The target was Stage V sporulation protein S from Streptomyces, possibly a single domain of it.

Target sequence: MDPKKENGADDAVFFVKSSTSATDLGAAVAHAIYARKNITLRAIGAGAINQAVKSVPIAQGYAGSRGHRLAMRPAFFTATVPEGEVSGLSFVVFDEAA

Starting minibinder sequence: DEEDELLKNLSEEEIEKFAKRLKKMSKEERRRSVYRIVRSKYFVNFMRVISPMRNSPDPKKRALGDFLFKAAELYAFEQ

Predicted structure:
């Protein structure tokens, strides 16, 4: 099942930094999966992207015993900051077994 | 730090209490408060709670979630 089936579902959007604990983020992703939320990770820069991507196999480690099977789909995103616009990657995380 | 204590035990109720405090703060005090939240090791908890509020059936909760989400985004991707 692809992510986001309909507008209006609860969102779990996380802004990921290079300092973000991939373990803590992975736990948060797993909990969001249990609650059937739409999950998006947004990261700018290689370090933040590393933490975002690593959080998914960590979340899989938590979620696998419940039968969940996680995948992610990357896309470009743009954030507005005081200096203008900056671009990064957005990762939608979803349960293939749902 | 007040922000860290807030974030450790975070719920929608705690976010609403925080919002009331924000209304009493100066612009500079609000900026510093949000910046501390974004840099906290508990920032993941903040995002976990406020992001779904943007889809709440309660329009006041939606507005609060939208405001905090925008504020967090502004500082989360700052250089």
């Amino acid at each position: 099942m692809d992510p986001k089936k309909e507008n209006g579902a609860d969102d779990a959007v996380f802004f990921v930094k290079s300092s973000t604990s991939a373990t803590d983020l992975g736990a948060a992703v797993a909990h969001a999966i249990y609650a059937r939320k739409n999950i998006t990770l947004r990261a700018i820069g290689a370090g933040a992207i590393n933490q975002a991507v690593k959080s998914v196999p960590i979340a899989q480690g938590y979620a696998g015993s419940r039968g969940h099977r996680l995948a992610m789909r990357p896309a470009f995103f743009t954030a507005t900051v005081p200096e203008g616009e900056v671009s990064g990657l957005s990762f939608v995380v979803f349960d293939e077994a749902a | 730090d007040e922000e860290d204590e807030l974030l450790k035990n975070l719920s929608e109720e705690e976010i609403e209490k925080f919002a009331k405090r924000l209304k009493k703060m100066s612009k500079e005090e609000r900026r510093r408060s949000v910046y501390r939240i974004v840099r906290s090791k508990y920032f993941v908890n903040f995002m976990r709670v406020i992001s779904p509020m943007r889809n709440s059936p309660d329009p006041k909760k939606r507005a609060l979630g939208d405001f905090l989400f925008k504020a967090a985004e502004l500082y989360a991707f700052e250089q």

All structures and binding outcomes here were predicted from modeled interfaces, and none was measured.

The first variant combined S51N and A76T, which seemed to raise predicted affinity. In binder helix 4, Ser51 had hydrogen-bonded to the backbone of target Asp11 and Val13. Asn51 kept only the bond to Val13 but still lay against target Ala12 and Val13. In helix 5, Thr76 preserved the alanine's contact with target Phe15 and also reached target Lys17. The larger threonine may have filled this edge better, although neither mutation was tested alone. The pair became the working design.

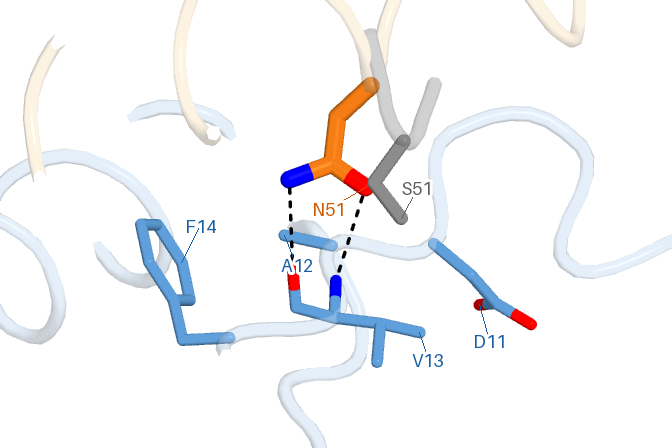
S51N beside target Asp11, Ala12, Val13 and Phe14, with the old side chain in gray, the new one in orange and target residues in blue. Throughout, dashed lines are the polar contacts of just the one model drawn; only those that persist from model to model count as bonds in the text.

Modeling suggested that, upon F69Q, the binder retained its affinity. Phe69, in helix 5, had covered target Val13 and Phe15, whereas glutamine touched only Phe15. Binder Arg54 and Asn55 gained polar contacts with target Asp11, perhaps compensating for the lost aromatic surface. The working design kept phenylalanine.

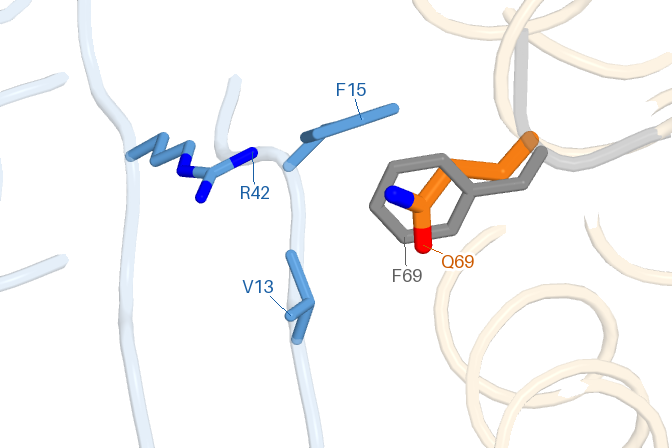
F69Q with target Val13, Phe15 and Arg42.

For predicted binding, N55Y, F69L and E73K together were very harmful, and no reliable pose emerged. Binder Asn55 had grazed target Asp10 and Asp11, while Phe69 and Glu73 had both rested on target Phe15. Lysine at 73 would bring a positive charge near target Arg42, a plausible but unproven cause. The variant was discarded.

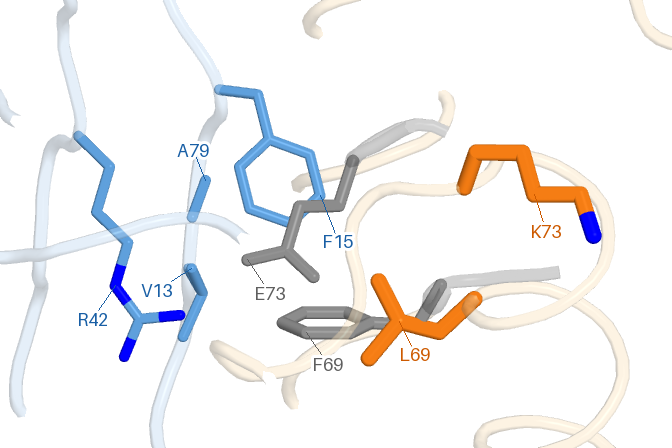
E73K and F69L, overlaid on the earlier pose, with target Val13, Phe15, Arg42 and Ala79.

Per the model, binding after P57D moved upward relative to the working design. Neither proline nor aspartate at this loop position made a lasting contact with the target, so direct interactions did not explain the gain. Freeing the backbone from the proline ring may have let the helices settle differently, and binder Arg48 now reached target His31. P57D was carried forward.

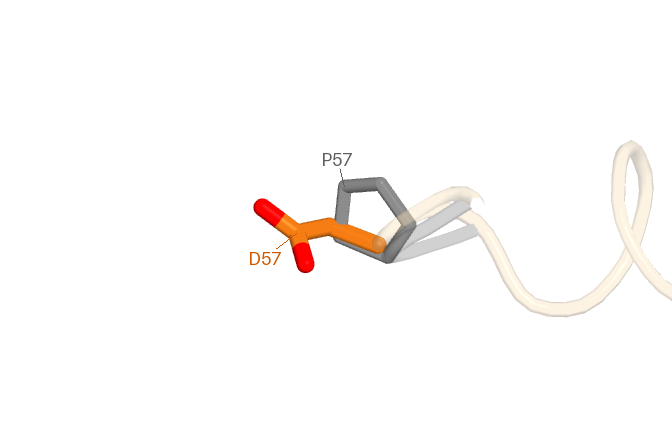
P57D, with no target residue close enough to be drawn.

K17A, L74M and E78A appeared to leave predicted affinity much lower. The binder's own Lys17, in helix 2, had no stable target contact, and neither did its replacement. Leu74, in helix 5, had touched target Val81 and Pro82, but methionine held only Pro82. Ala78 remained against target Val81, as the loop glutamate had been. These modest changes did not account for so large a loss, and none of the mutations was kept.

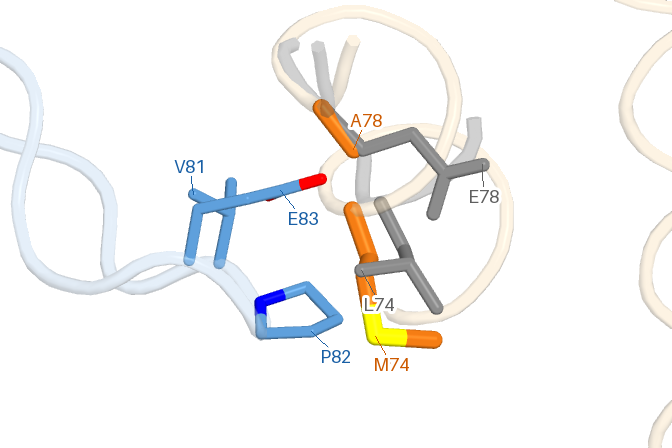
L74M and E78A with target Val81, Pro82 and Glu83.

The model indicated that, upon M47F and E78Q, the binder lost affinity. Met47, in helix 4, had lain across target Phe14 and Phe15. Phenylalanine added target Val13, but binder Arg48 lost target Phe14 and His31, and Asn51 no longer packed against Val13. The rigid ring may have crowded its neighbors, although Gln78 also loosened the contact with target Val81. The working design stood.

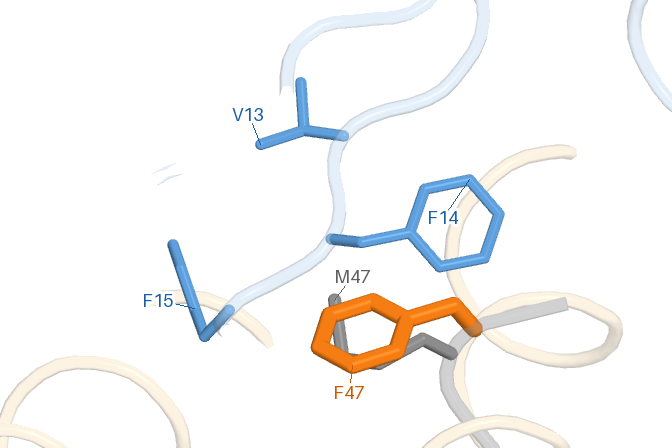
M47F with target Val13, Phe14 and Phe15.

The pairing of F69L and E73D was severely detrimental to predicted binding and yielded no credible complex. Both original side chains had bordered target Phe15, and both replacements were shorter. Because aspartate kept the negative charge, lost reach or its weaker preference for helices offered a likelier explanation than electrostatics. Leu69 could also have been responsible, and both mutations were dropped.

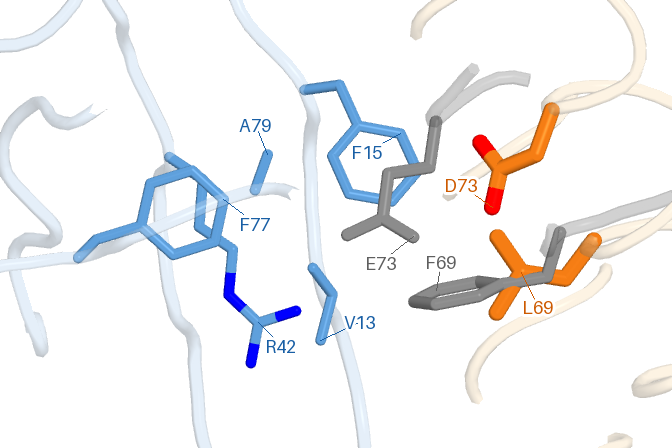
E73D and F69L, overlaid on the earlier pose, with target Val13, Phe15, Arg42, Phe77 and Ala79.

After V38I and R48E, modeled binding fell below that of the working design. Val38, in helix 3, had formed a backbone hydrogen bond to target Lys17, which gave way to simple packing with isoleucine. Glu48 kept the arginine's contacts with target Phe14 and Ala28 but missed His31. Although binder Glu73 gained a salt bridge to target Arg42, the variant was not adopted.

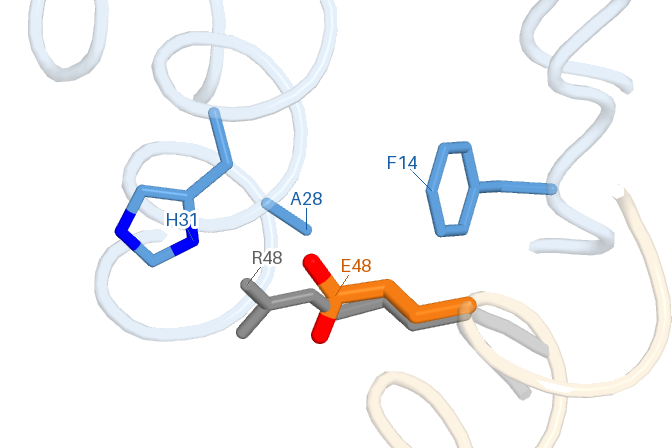
R48E with target Phe14, Ala28 and His31.

V38I alone seemed to leave predicted affinity far lower. Packing again replaced the backbone hydrogen bond to target Lys17, suggesting that even one extra carbon disturbed the fit. This mutation could therefore account for the preceding loss, which R48E may have softened. Valine was retained.

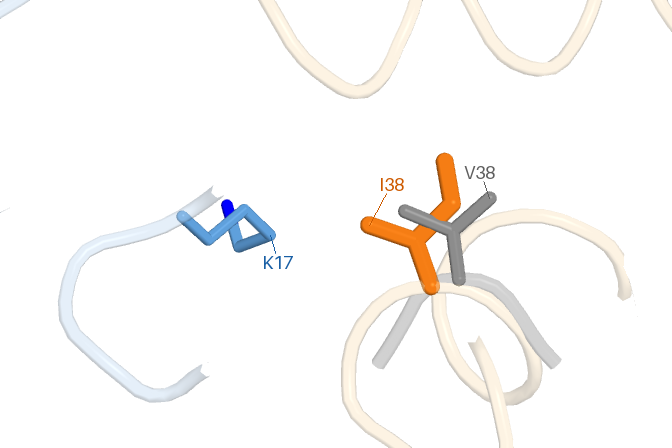
V38I with target Lys17.

Modeling suggested that, upon A72G and Q79R, the binder lost much of its affinity, and its placement became uncertain. Ala72 had set its methyl group against target Phe15, whereas the terminal Gln79 had only brushed target Glu83. Glycine would remove that methyl and could destabilize helix 5, making it the likelier cause, though it was not isolated. Neither mutation was kept.

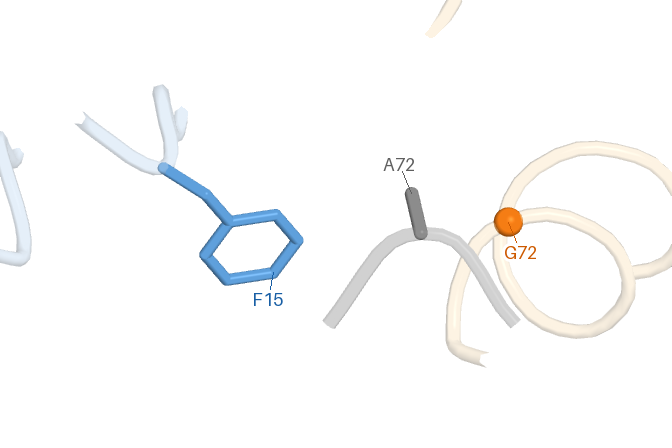
A72G, overlaid on the earlier pose, with target Phe15.

For predicted binding, E73A with E78R was highly damaging and left no dependable pose. Binder Glu73 had contacted target Phe15, and Glu78 target Val81. Alanine would remove most of the first side chain, while arginine would reverse the charge of the second. Glu73 had now been replaced in three variants that lost their pose, though always alongside another mutation. The working design was unchanged.

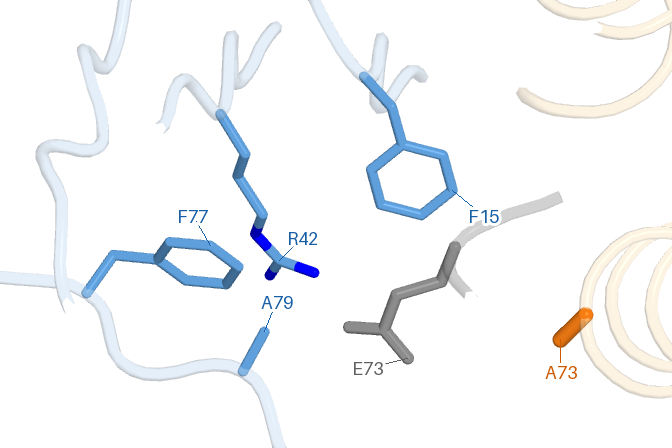
E73A, overlaid on the earlier pose, with target Phe15, Arg42, Phe77 and Ala79.

According to the model, Y35K, R39D and P52E shifted binding upward. Arg39, in helix 3, had placed a positive charge near target Lys17, and aspartate formed a salt bridge there instead. In helix 4, Pro52 had no persistent contact, but glutamate paired with target Lys37. Position 35 stayed clear of the target with either residue. Charge complementarity probably drove the gain, even as binder Arg48 lost its packing, but the contributions could not be separated. All three mutations entered the working design.

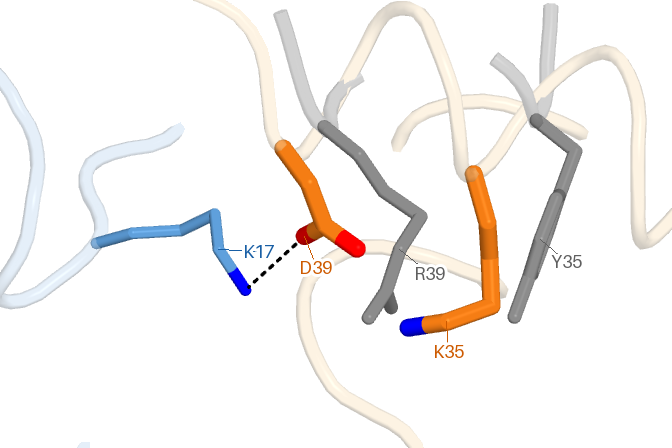
R39D and Y35K with target Lys17.

R48E and L74M appeared to leave predicted affinity where it was. Arg48 now only skimmed target Phe14, whereas glutamate lay against Phe14 and Ala28, and binder Glu73 again paired with target Arg42. Met74 kept target Pro82 but gave up Val81, so gains and losses may have cancelled. The result also hinted that K17A or E78A lay behind the earlier large loss involving L74M. The pair was not taken up.

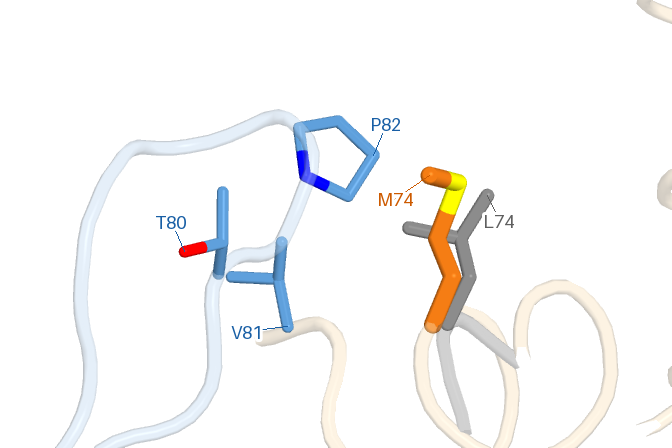
L74M with target Thr80, Val81 and Pro82.

With K41P, R48E and L74M together, the binder was predicted to retain its affinity. Loop position 41 made only glancing contact with target Asp24, whether as lysine or proline, and Glu48 and Met74 repeated their previous contacts. The loop evidently tolerated proline in this setting, but the working design stayed as it was.

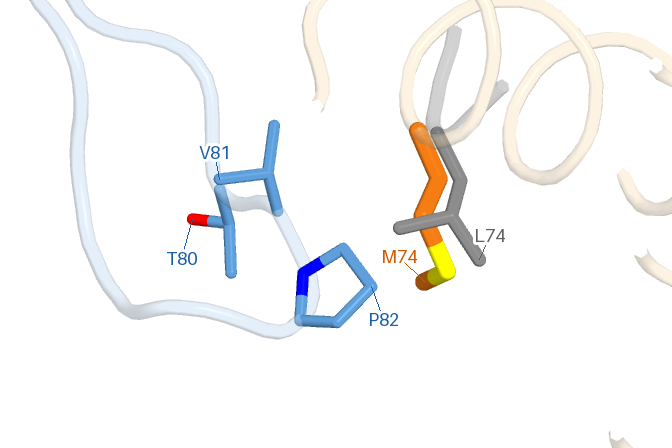
L74M with target Thr80, Val81 and Pro82.

N51H, R54D and R62Y were strongly unfavorable for predicted binding, and the binder could not be placed with confidence. Asn51 had packed against target Ala12 and Val13 and hydrogen-bonded to the Val13 backbone. Binder Arg54 had lacked a steady partner, and Arg62 had scarcely reached target Lys4. Histidine may have been too bulky beside the strand, or Asp54 may have been repelled by target Asp10 and Asp11. The variant was set aside.

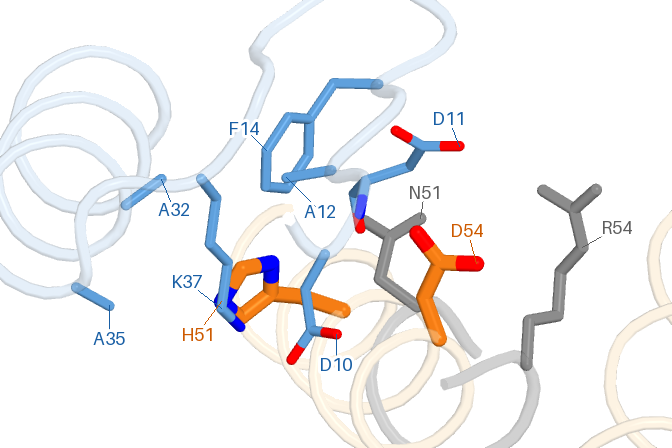
N51H and R54D, overlaid on the earlier pose, with target residues including Asp10, Asp11, Ala12 and Phe14.

Per the model, binding after D39E, E52L and F77L moved downward. Glu39 kept its charge yet lost the salt bridge to target Lys17, and Leu52 could not pair with target Lys37. Phe77, in helix 5, had nestled among target Phe15, Arg42, Ala43, Ile44, Phe77 and Ala79. Leucine kept Ile44 and Ala79 and added Val81, but lost the rest. Any of these changes could have contributed, and none was kept.

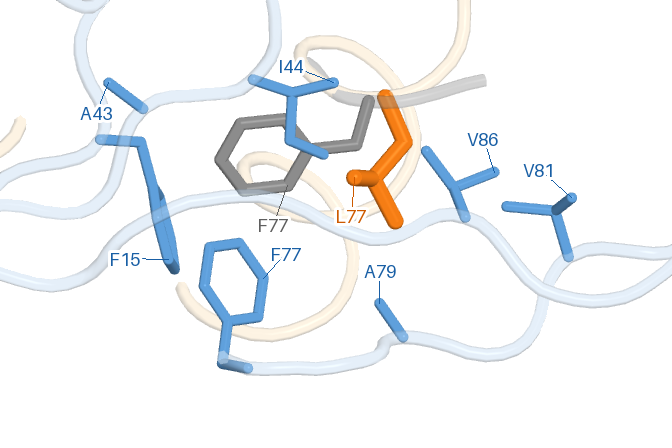
F77L with target residues including Phe15, Ala43, Ile44, Phe77, Ala79 and Val81.

The best design overall carried Y35K, R39D, S51N, P52E, P57D and A76T. It was predicted to bind far better than the starting design, through a confidently modeled interface.

Final sequence: DEEDELLKNLSEEEIEKFAKRLKKMSKEERRRSVKRIVDSKYFVNFMRVINEMRNSDDPKKRALGDFLFKAAELYTFEQ

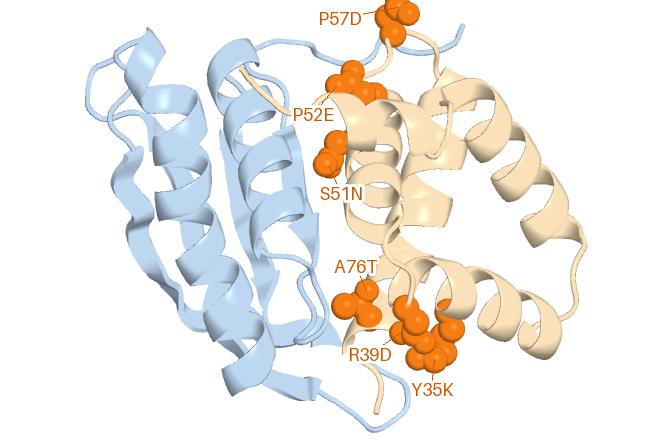
The final complex, with the target in pale blue, the binder in pale orange and side chains that differ from the start as orange spheres.

The predictions favored a binder that covered the target strand bearing Val13, Phe14 and Phe15 with closely fitted, largely nonpolar side chains. Binder Phe43, Val44 and Met47 supplied this cover from helix 4, and Phe69, Ala72, Thr76 and Phe77 from helix 5, where the ring of Phe77 also reached the patch around target Ile44. Glutamate was the safest choice at binder position 73, beside target Phe15, and at 78, since every variant replacing either fared worse, although always with other mutations present.

Around this core, the predictions favored acidic partners for the target's lysines, with binder Asp39 facing Lys17 and Glu52 facing Lys37. They also favored a compact hydrogen-bonding residue such as Asn51 against the strand backbone, valine at 38 and aspartate over proline at 57. Binder positions 41, 48 and 74 appeared more permissive, and 69 accepted glutamine. The clearest change to avoid was isoleucine at 38. Less certainly, the models argued against bulky rings at 47 and 51, smaller side chains at 72, 73 and 77, and positive charge facing target Lys17 or Arg42.